# Reading the interface between a minibinder and FliS

The starting design is a helical minibinder of 87 residues, and modelling cannot place it on its target with confidence. That target is FliS, a flagellar export chaperone from Tatumella. All structures here are computed, and all binding outcomes are predictions drawn from them, not measurements.

Target sequence: MKSMTGANAYATISVESAVLSASQSQLTTLLFEGALNALAQARLYIDDGNIKGKGPALSRAMNIIENGLKGPLLEWREDPLAAQLISLYDYMVFRLLQASLHNDAAAVSEAERLLKDITSGWKQSLQLPSGQEGSL

Starting design: MSIREKLIKKAKEIKEKYKGKAPSEIIYILNLIIFLLYFVDERDLKSIIKKLLDVVRILKEEAKGDSDSVDMLEELEKVFEEALKEM

The predicted pose of the binder on its target:
Amino acid sequence: MKSMTGANAYATISVESAVLSASQSQLTTLLFEGALNALAQARLYIDDGNIKGKGPALSRAMNIIENGLKGPLLEWREDPLAAQLISLYDYMVFRLLQASLHNDAAAVSEAERLLKDITSGWKQSLQLPSGQEGSL
Amino acid sequence: MSIREKLIKKAKEIKEKYKGKAPSEIIYILNLIIFLLYFVDERDLKSIIKKLLDVVRILKEEAKGDSDSVDMLEELEKVFEEALKEM
Repeated sequence: MKSMTGANAYATISVESAVLSASQSQLTTLLFEGALNALAQARLYIDDGNIKGKGPALSRAMNIIENGLKGPLLEWREDPLAAQLISLYDYMVFRLLQASLHNDAAAVSEAERLLKDITSGWKQSLQLPSGQEGSL
Repeated sequence: MSIREKLIKKAKEIKEKYKGKAPSEIIYILNLIIFLLYFVDERDLKSIIKKLLDVVRILKEEAKGDSDSVDMLEELEKVFEEALKEM
């Protein structure tokens, strides 16, 4: 598992100002959490056989991923890490389309696992006052 | 037009106005703001706008010395302040 690769693409967009970096980090974290929430909801709807609920939940997840998470990276696609993350987001959207068409909860779970890995790597990069060795 | 739709429209207009003028890091922040406005649950919209206004004000102080960034952030600040008055 390449937990650092995807999250570091967002770090390469990072800014030198601590204030600007903190603001960007806060907003990006909210987007990751929103997408994960939508995926969890979609998975539950599929598992419960709630076809009417799954569509809107999958649509919300795909929109956040494509427009909220991938969209800003498109201006940075020359960076290899951003390009790799863009490809991973495209794969997630493809799997979520399959989940919608075939009521495939496993496809949602795969996208959810991938996004959790990206989110975890992103959050680890935020914990870098790296000189803090006494942290528990 | 709903308050959400007005906010998104104005934020996109501000982004296009300052794209290429303001630093790419500031434009990236505006992209994140637009996506939060687009996809946040309606019940959370007012709370999110308050958080976004705080972020805009902090960034405006940080951006002093770059007139394009300050101008962009001031336009955005006014948009959010006006929206909160209506809510």

Each trial puts one or more mutations into the template, the best design so far, and is compared with it. Residues belong to the binder unless assigned to the target.

## Across the binder's helices

Trial 1. Is this binder improved by L32R + A63F, in helices 2 and 3?

Prediction: It appears so, and the binder now has a defined pose. Arg32 lies against target Leu27 and hydrogen-bonds to target Thr28 and the backbone of target Gly68. Arginine's long stem and polar tip plausibly suit this mixed surface. Phe63 makes no lasting contact, but neither mutation is tested alone, so credit cannot be divided. Both enter the template.

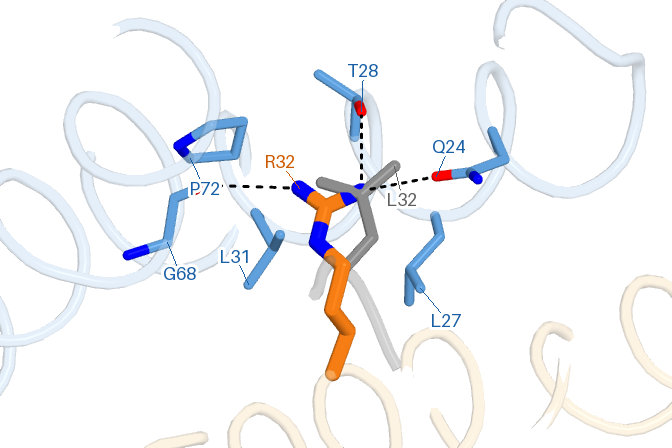
L32R near target Leu27, Thr28 and Gly68, with the old side chain gray, the new one orange and target residues blue. Dashes in these pictures mark polar contacts in a single prediction; the discussion ignores those that don't recur across predictions.

Trial 2. Does V55T, in helix 3, favour binding or disfavour it?

Prediction: Disfavours it. Val55 rests on target Ser23 and Gln26, whereas the threonine variant has no reliable pose. The two side chains are similar in shape, so replacing a methyl with a hydroxyl probably puts polarity where it is poorly tolerated. Val55 stays.

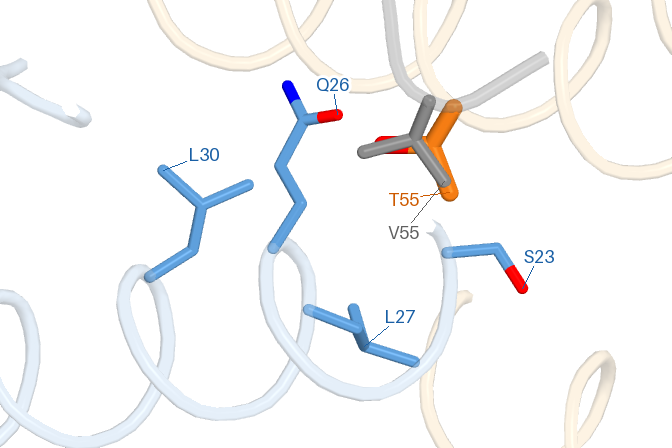
V55T beside target Ser23, Gln26, Leu27 and Leu30.

Trial 3. If Y18F went into helix 1, would the complex be more or less stable?

Prediction: About equally stable. Neither ring keeps in touch with the target. Elsewhere, Ile58 loses its packing on target Ser23 and Glu62 its bonds to the target backbone, at no evident cost. The template keeps Tyr18.

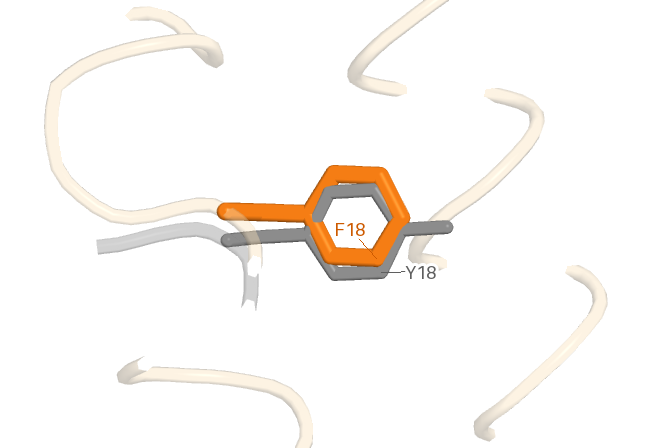
Y18F, with no target residue near enough to draw.

## The C-terminal end of helix 2

Trial 4. Statement: F39D + L59N, in helices 2 and 3, would impair recognition of the target. True?

Prediction: True, recognition would be impaired. Phe39 covers target Arg60, Asn63 and Ile64, and Leu59 meets target Ser23. With two nonpolar side chains made small and polar, the pose becomes uncertain. Either change could be responsible, and neither is kept.

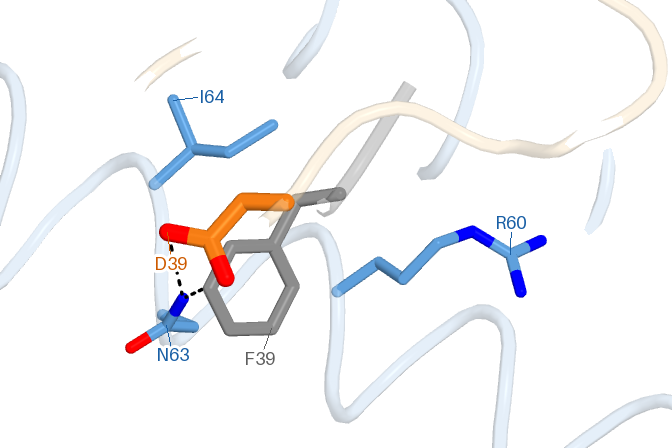
F39D beside target Arg60, Asn63 and Ile64.

Trial 5. Is this binder improved by F39V?

Prediction: It appears so, and by a wide margin. Val39 retains the contact with target Ile64 but gives up those with target Arg60 and Asn63. The salt bridge from Lys51 to target Glu33 also goes. Lost contacts do not explain a gain, though a compact nonpolar group may let the helix seat more comfortably than a ring does. Val39 joins the template.

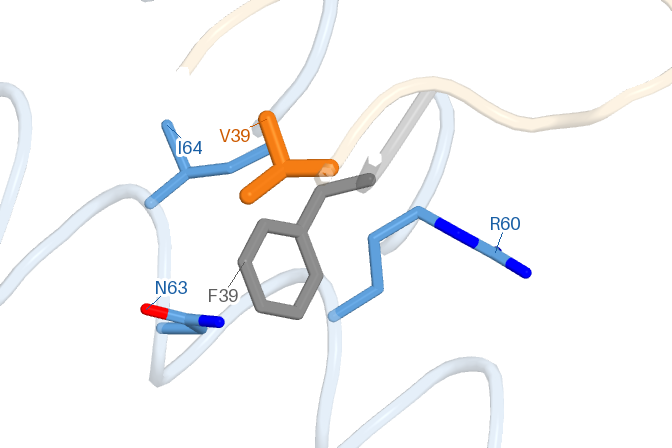
F39V beside target Arg60, Asn63 and Ile64.

## Helices 2 and 3 and the loop before them

Trial 6. Does V55H + E62Q, both in helix 3, favour binding or disfavour it?

Prediction: Disfavours it, strongly. His55 hydrogen-bonds to target Ser23 and Gln26 but loses valine's contact with target Leu27. Gln62 exchanges glutamate's bonds to target Ala22 and Ser23 for packing on target Val19. Glu25, Tyr28 and Phe63 gain contacts, while Ile58 and Leu59 lose theirs. A polar group at 55 may again be the trouble, though the pair leaves this unproven. The template stands.

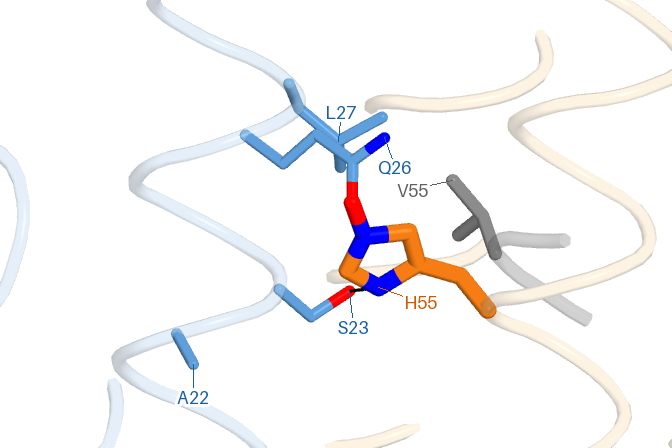
V55H among target Ala22, Ser23, Gln26 and Leu27.

Trial 7. If I29Y + I58W went into helices 2 and 3, would the complex be more or less stable?

Prediction: Less stable. Tyr29 keeps isoleucine's packing on target Gln24, adds a hydrogen bond to it and reaches target Leu27. Trp58 stays on target Ala22 but moves from target Ser23 to Gln26. Meanwhile Arg32 loses its bond to target Thr28, and Glu62 its bond to target Ala22. The larger rings may nudge their neighbours out of place. Both isoleucines remain.

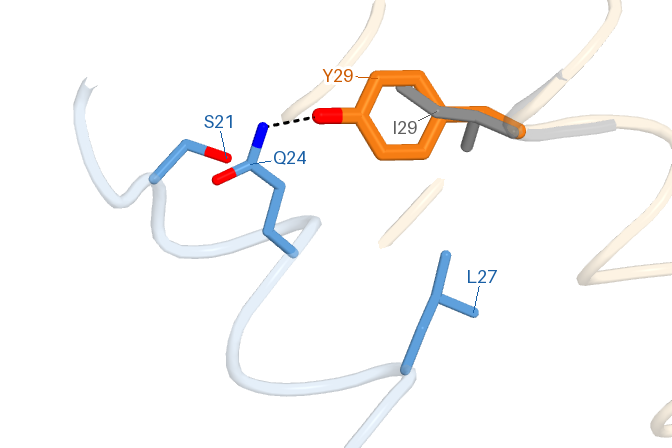
I29Y near target Ser21, Gln24 and Leu27.

Trial 8. Statement: P23E, in the loop before helix 2, would impair recognition of the target. True?

Prediction: True, recognition would be badly impaired. Neither residue has a steady contact with the target, and Lys51 even regains its salt bridge to target Glu33, so the contacts offer no explanation. Proline restricts the backbone and may help set the start of helix 2. It is retained.

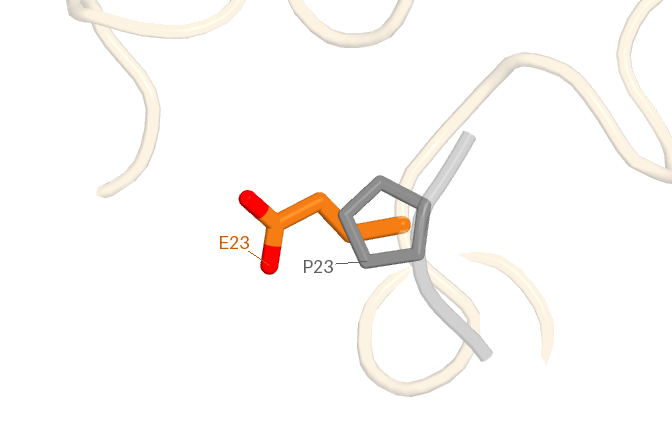
P23E, with no target residue within drawing range.

Trial 9. Is this binder improved by Y38M + I58K, in helices 2 and 3?

Prediction: It appears not; binding worsens sharply. Met38 loses tyrosine's faint contact with target Asn63. Lys58 hydrogen-bonds to target Gln26 in place of isoleucine's packing on target Ala22 and Ser23. Asp41 takes over from Arg43 in bonding to target Gln41, and Glu62 lets go of target Ala22. Trading nonpolar packing for a charged tip may be costly, but the mutations are not separated. Both are dropped.

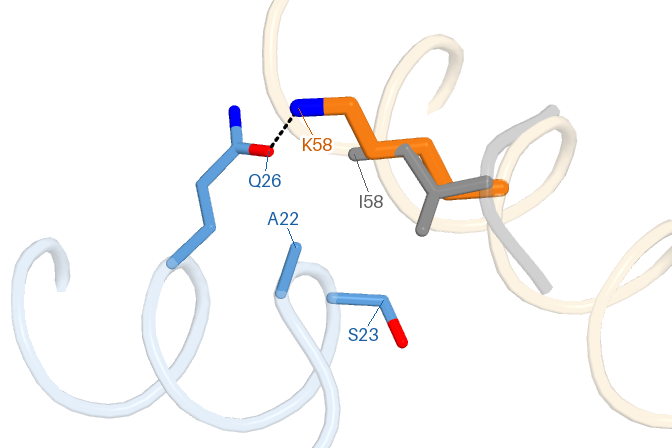
I58K near target Ala22, Ser23 and Gln26.

Trial 10. Does E25M + L52M, in helices 2 and 3, favour binding or disfavour it?

Prediction: Disfavours it. Glu25 grazes target Ala18 and Gln24, and Met25 only the latter. Leu52 brushes target Leu27 and Leu30, while Met52 holds no contact. Such small differences say little about the cause. The template is unchanged.

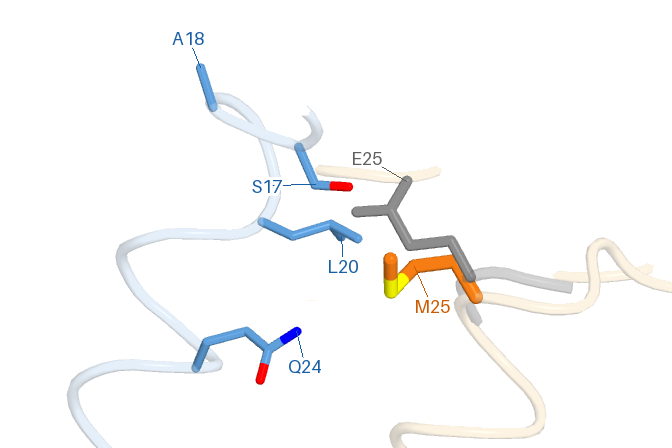
E25M near target Ala18, Leu20 and Gln24.

## Around the turn between helices 2 and 3

Trial 11. If V40I + I48K went into the turn and helix 3, would the complex be more or less stable?

Prediction: About equally stable. Ile40 loses valine's slight touch on target Arg60. Where Ile48 only skims target Leu30, Lys48 packs against it and forms a salt bridge with target Glu33, as Lys51 now does too. Leu36 and Leu52 also gain packing. Exposed salt bridges often add little because water competes for the charges, which may apply here. The pair is not adopted.

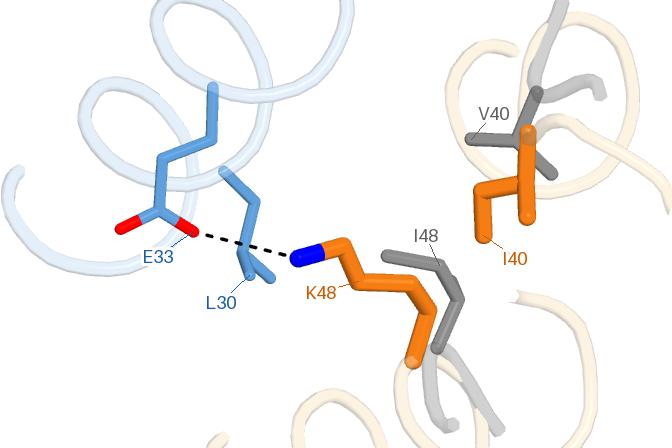
I48K and V40I, with target Leu30 and Glu33.

Trial 12. Statement: D41S + D54L, in the turn and helix 3, would impair recognition of the target. True?

Prediction: True, recognition would be impaired. Asp41 sits against target Arg60 in a salt bridge, whereas neutral Ser41 hardly reaches it. Leu54 loses aspartate's marginal contact with target Gln26, and Arg43 its bond to target Gln41. The broken charge pair is a plausible cause, though it is not isolated. Both aspartates stay.

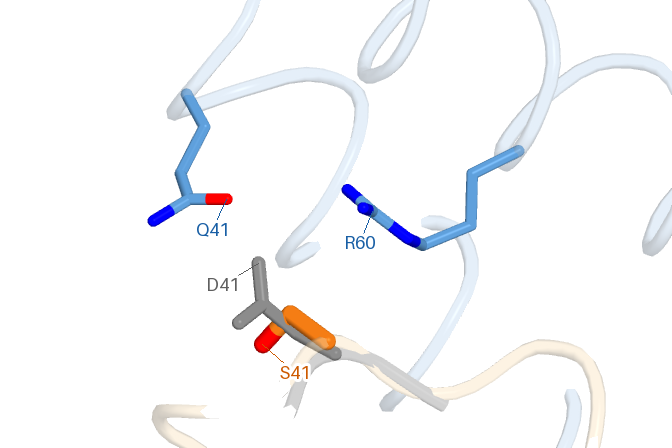
D41S near target Gln41 and Arg60.

Trial 13. Is this binder improved by F35S + Y38Q, both in helix 2?

Prediction: It appears not; binding becomes much worse. Phe35 spans target Leu31, Asn63, Ile64, Asn67 and Gly68. Ser35 reaches only target Ile64 and, through a hydrogen bond, target Asn63. Gln38 is peripheral, like the tyrosine it replaces. Arg32 gains packing, but Asp41 parts from target Arg60 and Arg43 from target Gln41. Removing the broad ring is the likeliest cause, although Y38Q may contribute. Neither is carried forward.

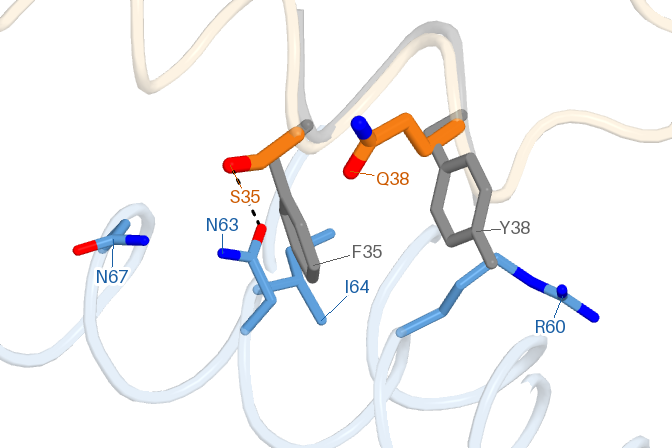
F35S + Y38Q near target Arg60, Asn63, Ile64 and Asn67, with the old binder laid onto the new pose.

## Facing the target's Val19 to Leu30 stretch

Trial 14. Does L52R, in helix 3, favour binding or disfavour it?

Prediction: Disfavours it, heavily. Leu52 only just meets target Leu27 and Leu30, yet with arginine the binder has no dependable pose. A long, charged side chain probably fits poorly beside these leucines, or disturbs the packing of the binder's own helices. Leu52 is kept.

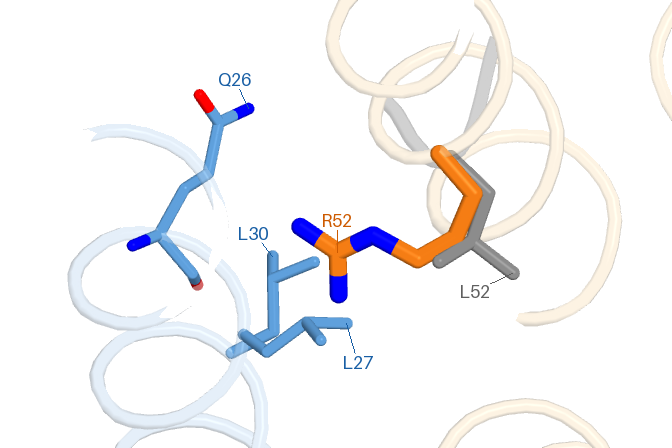
L52R laid onto the earlier design's pose, near target Gln26, Leu27 and Leu30.

Trial 15. If E62A went into helix 3, would the complex be more or less stable?

Prediction: More stable. Glu62 hydrogen-bonds to target Ser23 and the backbone there and at target Ala22, whereas Ala62 simply rests on target Val19. Glu25 now packs on target Leu20 and Tyr28 on target Gln24. Arg32 shifts its backbone bond from target Gly68 to Gln24, and Val55 leaves target Ser23 and Leu27.

A small, uncharged residue may allow a closer fit without the cost of stripping water from a carboxylate. Gln62 also reaches target Val19 in trial 6, but alongside V55H, so its own effect is unknown. Ala62 enters the template.

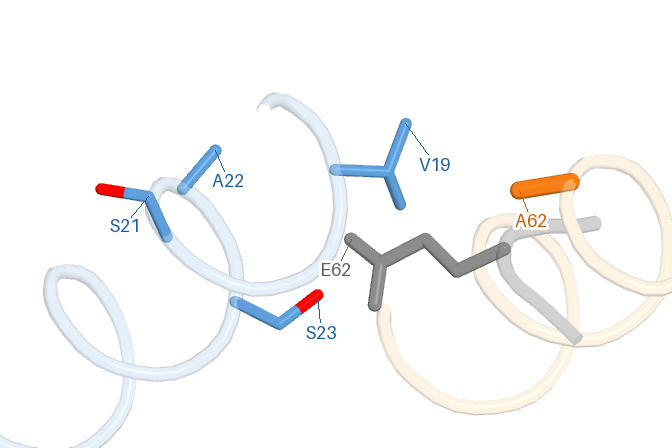
E62A near target Val19, Ala22 and Ser23.

Trial 16. Statement: Y28K, in helix 2, would impair recognition of the target. True?

Prediction: True, recognition would be severely impaired. Tyr28 lies against target Gln24, while Lys28 finds no lasting partner. A flexible, charged chain seems a poor substitute for the flat ring. Tyr28 remains.

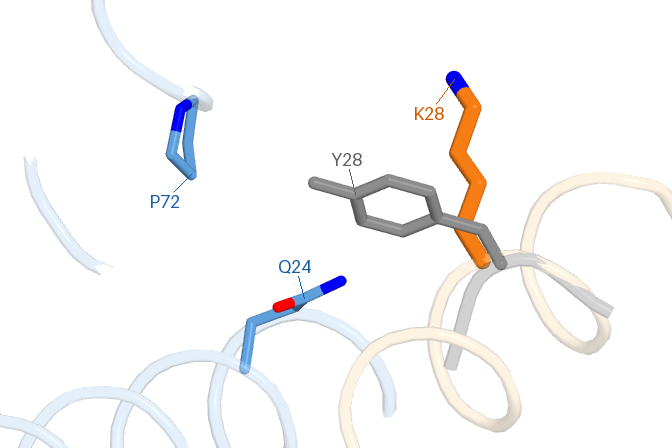
Y28K near target Gln24 and Pro72.

## What FliS wants from a binder

The best design comes from trial 15 and carries L32R + F39V + E62A + A63F. It is predicted to bind far better than the starting design, with a confidently modelled interface.

Final design: MSIREKLIKKAKEIKEKYKGKAPSEIIYILNRIIFLLYVVDERDLKSIIKKLLDVVRILKEAFKGDSDSVDMLEELEKVFEEALKEM

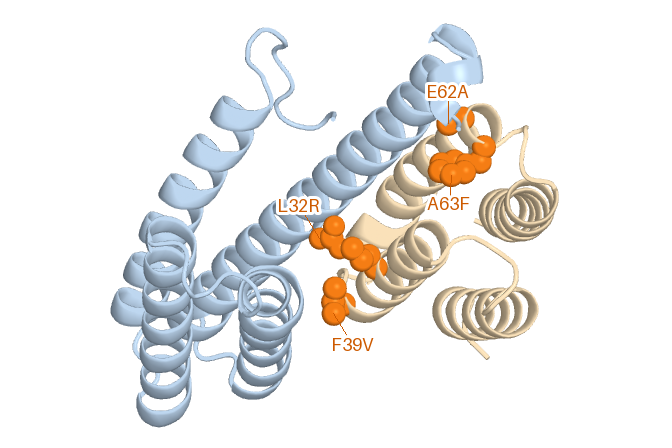
The whole final complex, with the target pale blue, the binder pale orange and side chains that differ from the start as orange spheres.

The predictions favour a largely nonpolar face on helices 2 and 3. In helix 2, Ile33, Phe35 and Leu36 together cover target Leu27, Leu30 and Leu31, with the ring of Phe35 extending to target Ile64 and its neighbours. Position 39 does best with compact valine against that same isoleucine. Tyr28 and Ile29 lie on target Gln24, and the ring at 28 is strongly preferred to lysine.

In helix 3, the models favour valine at 55 against target Gln26 and alanine at 62 against target Val19. Ile58 and Leu59 also meet that valine, and Phe63 reaches target Glu16 and Leu20.

Polar contacts border this face: Arg32 bonds to target Thr28 and the backbone of target Gln24, Asp41 pairs with target Arg60, and Asp44 bonds to target Asn37. Their individual contributions are untested.

The predictions argue against polarity at 55, a positive charge at 28 or 52, and glutamate in place of Pro23. Paired mutations suggest, less firmly, avoiding small polar residues at 35, 39 and 59, large rings at 29 and 58, lysine at 58, and loss of the charge at 41. Extra hydrogen bonds, or salt bridges to target Glu33, do not by themselves bring better predicted binding; a good fit of the two helices appears to matter more.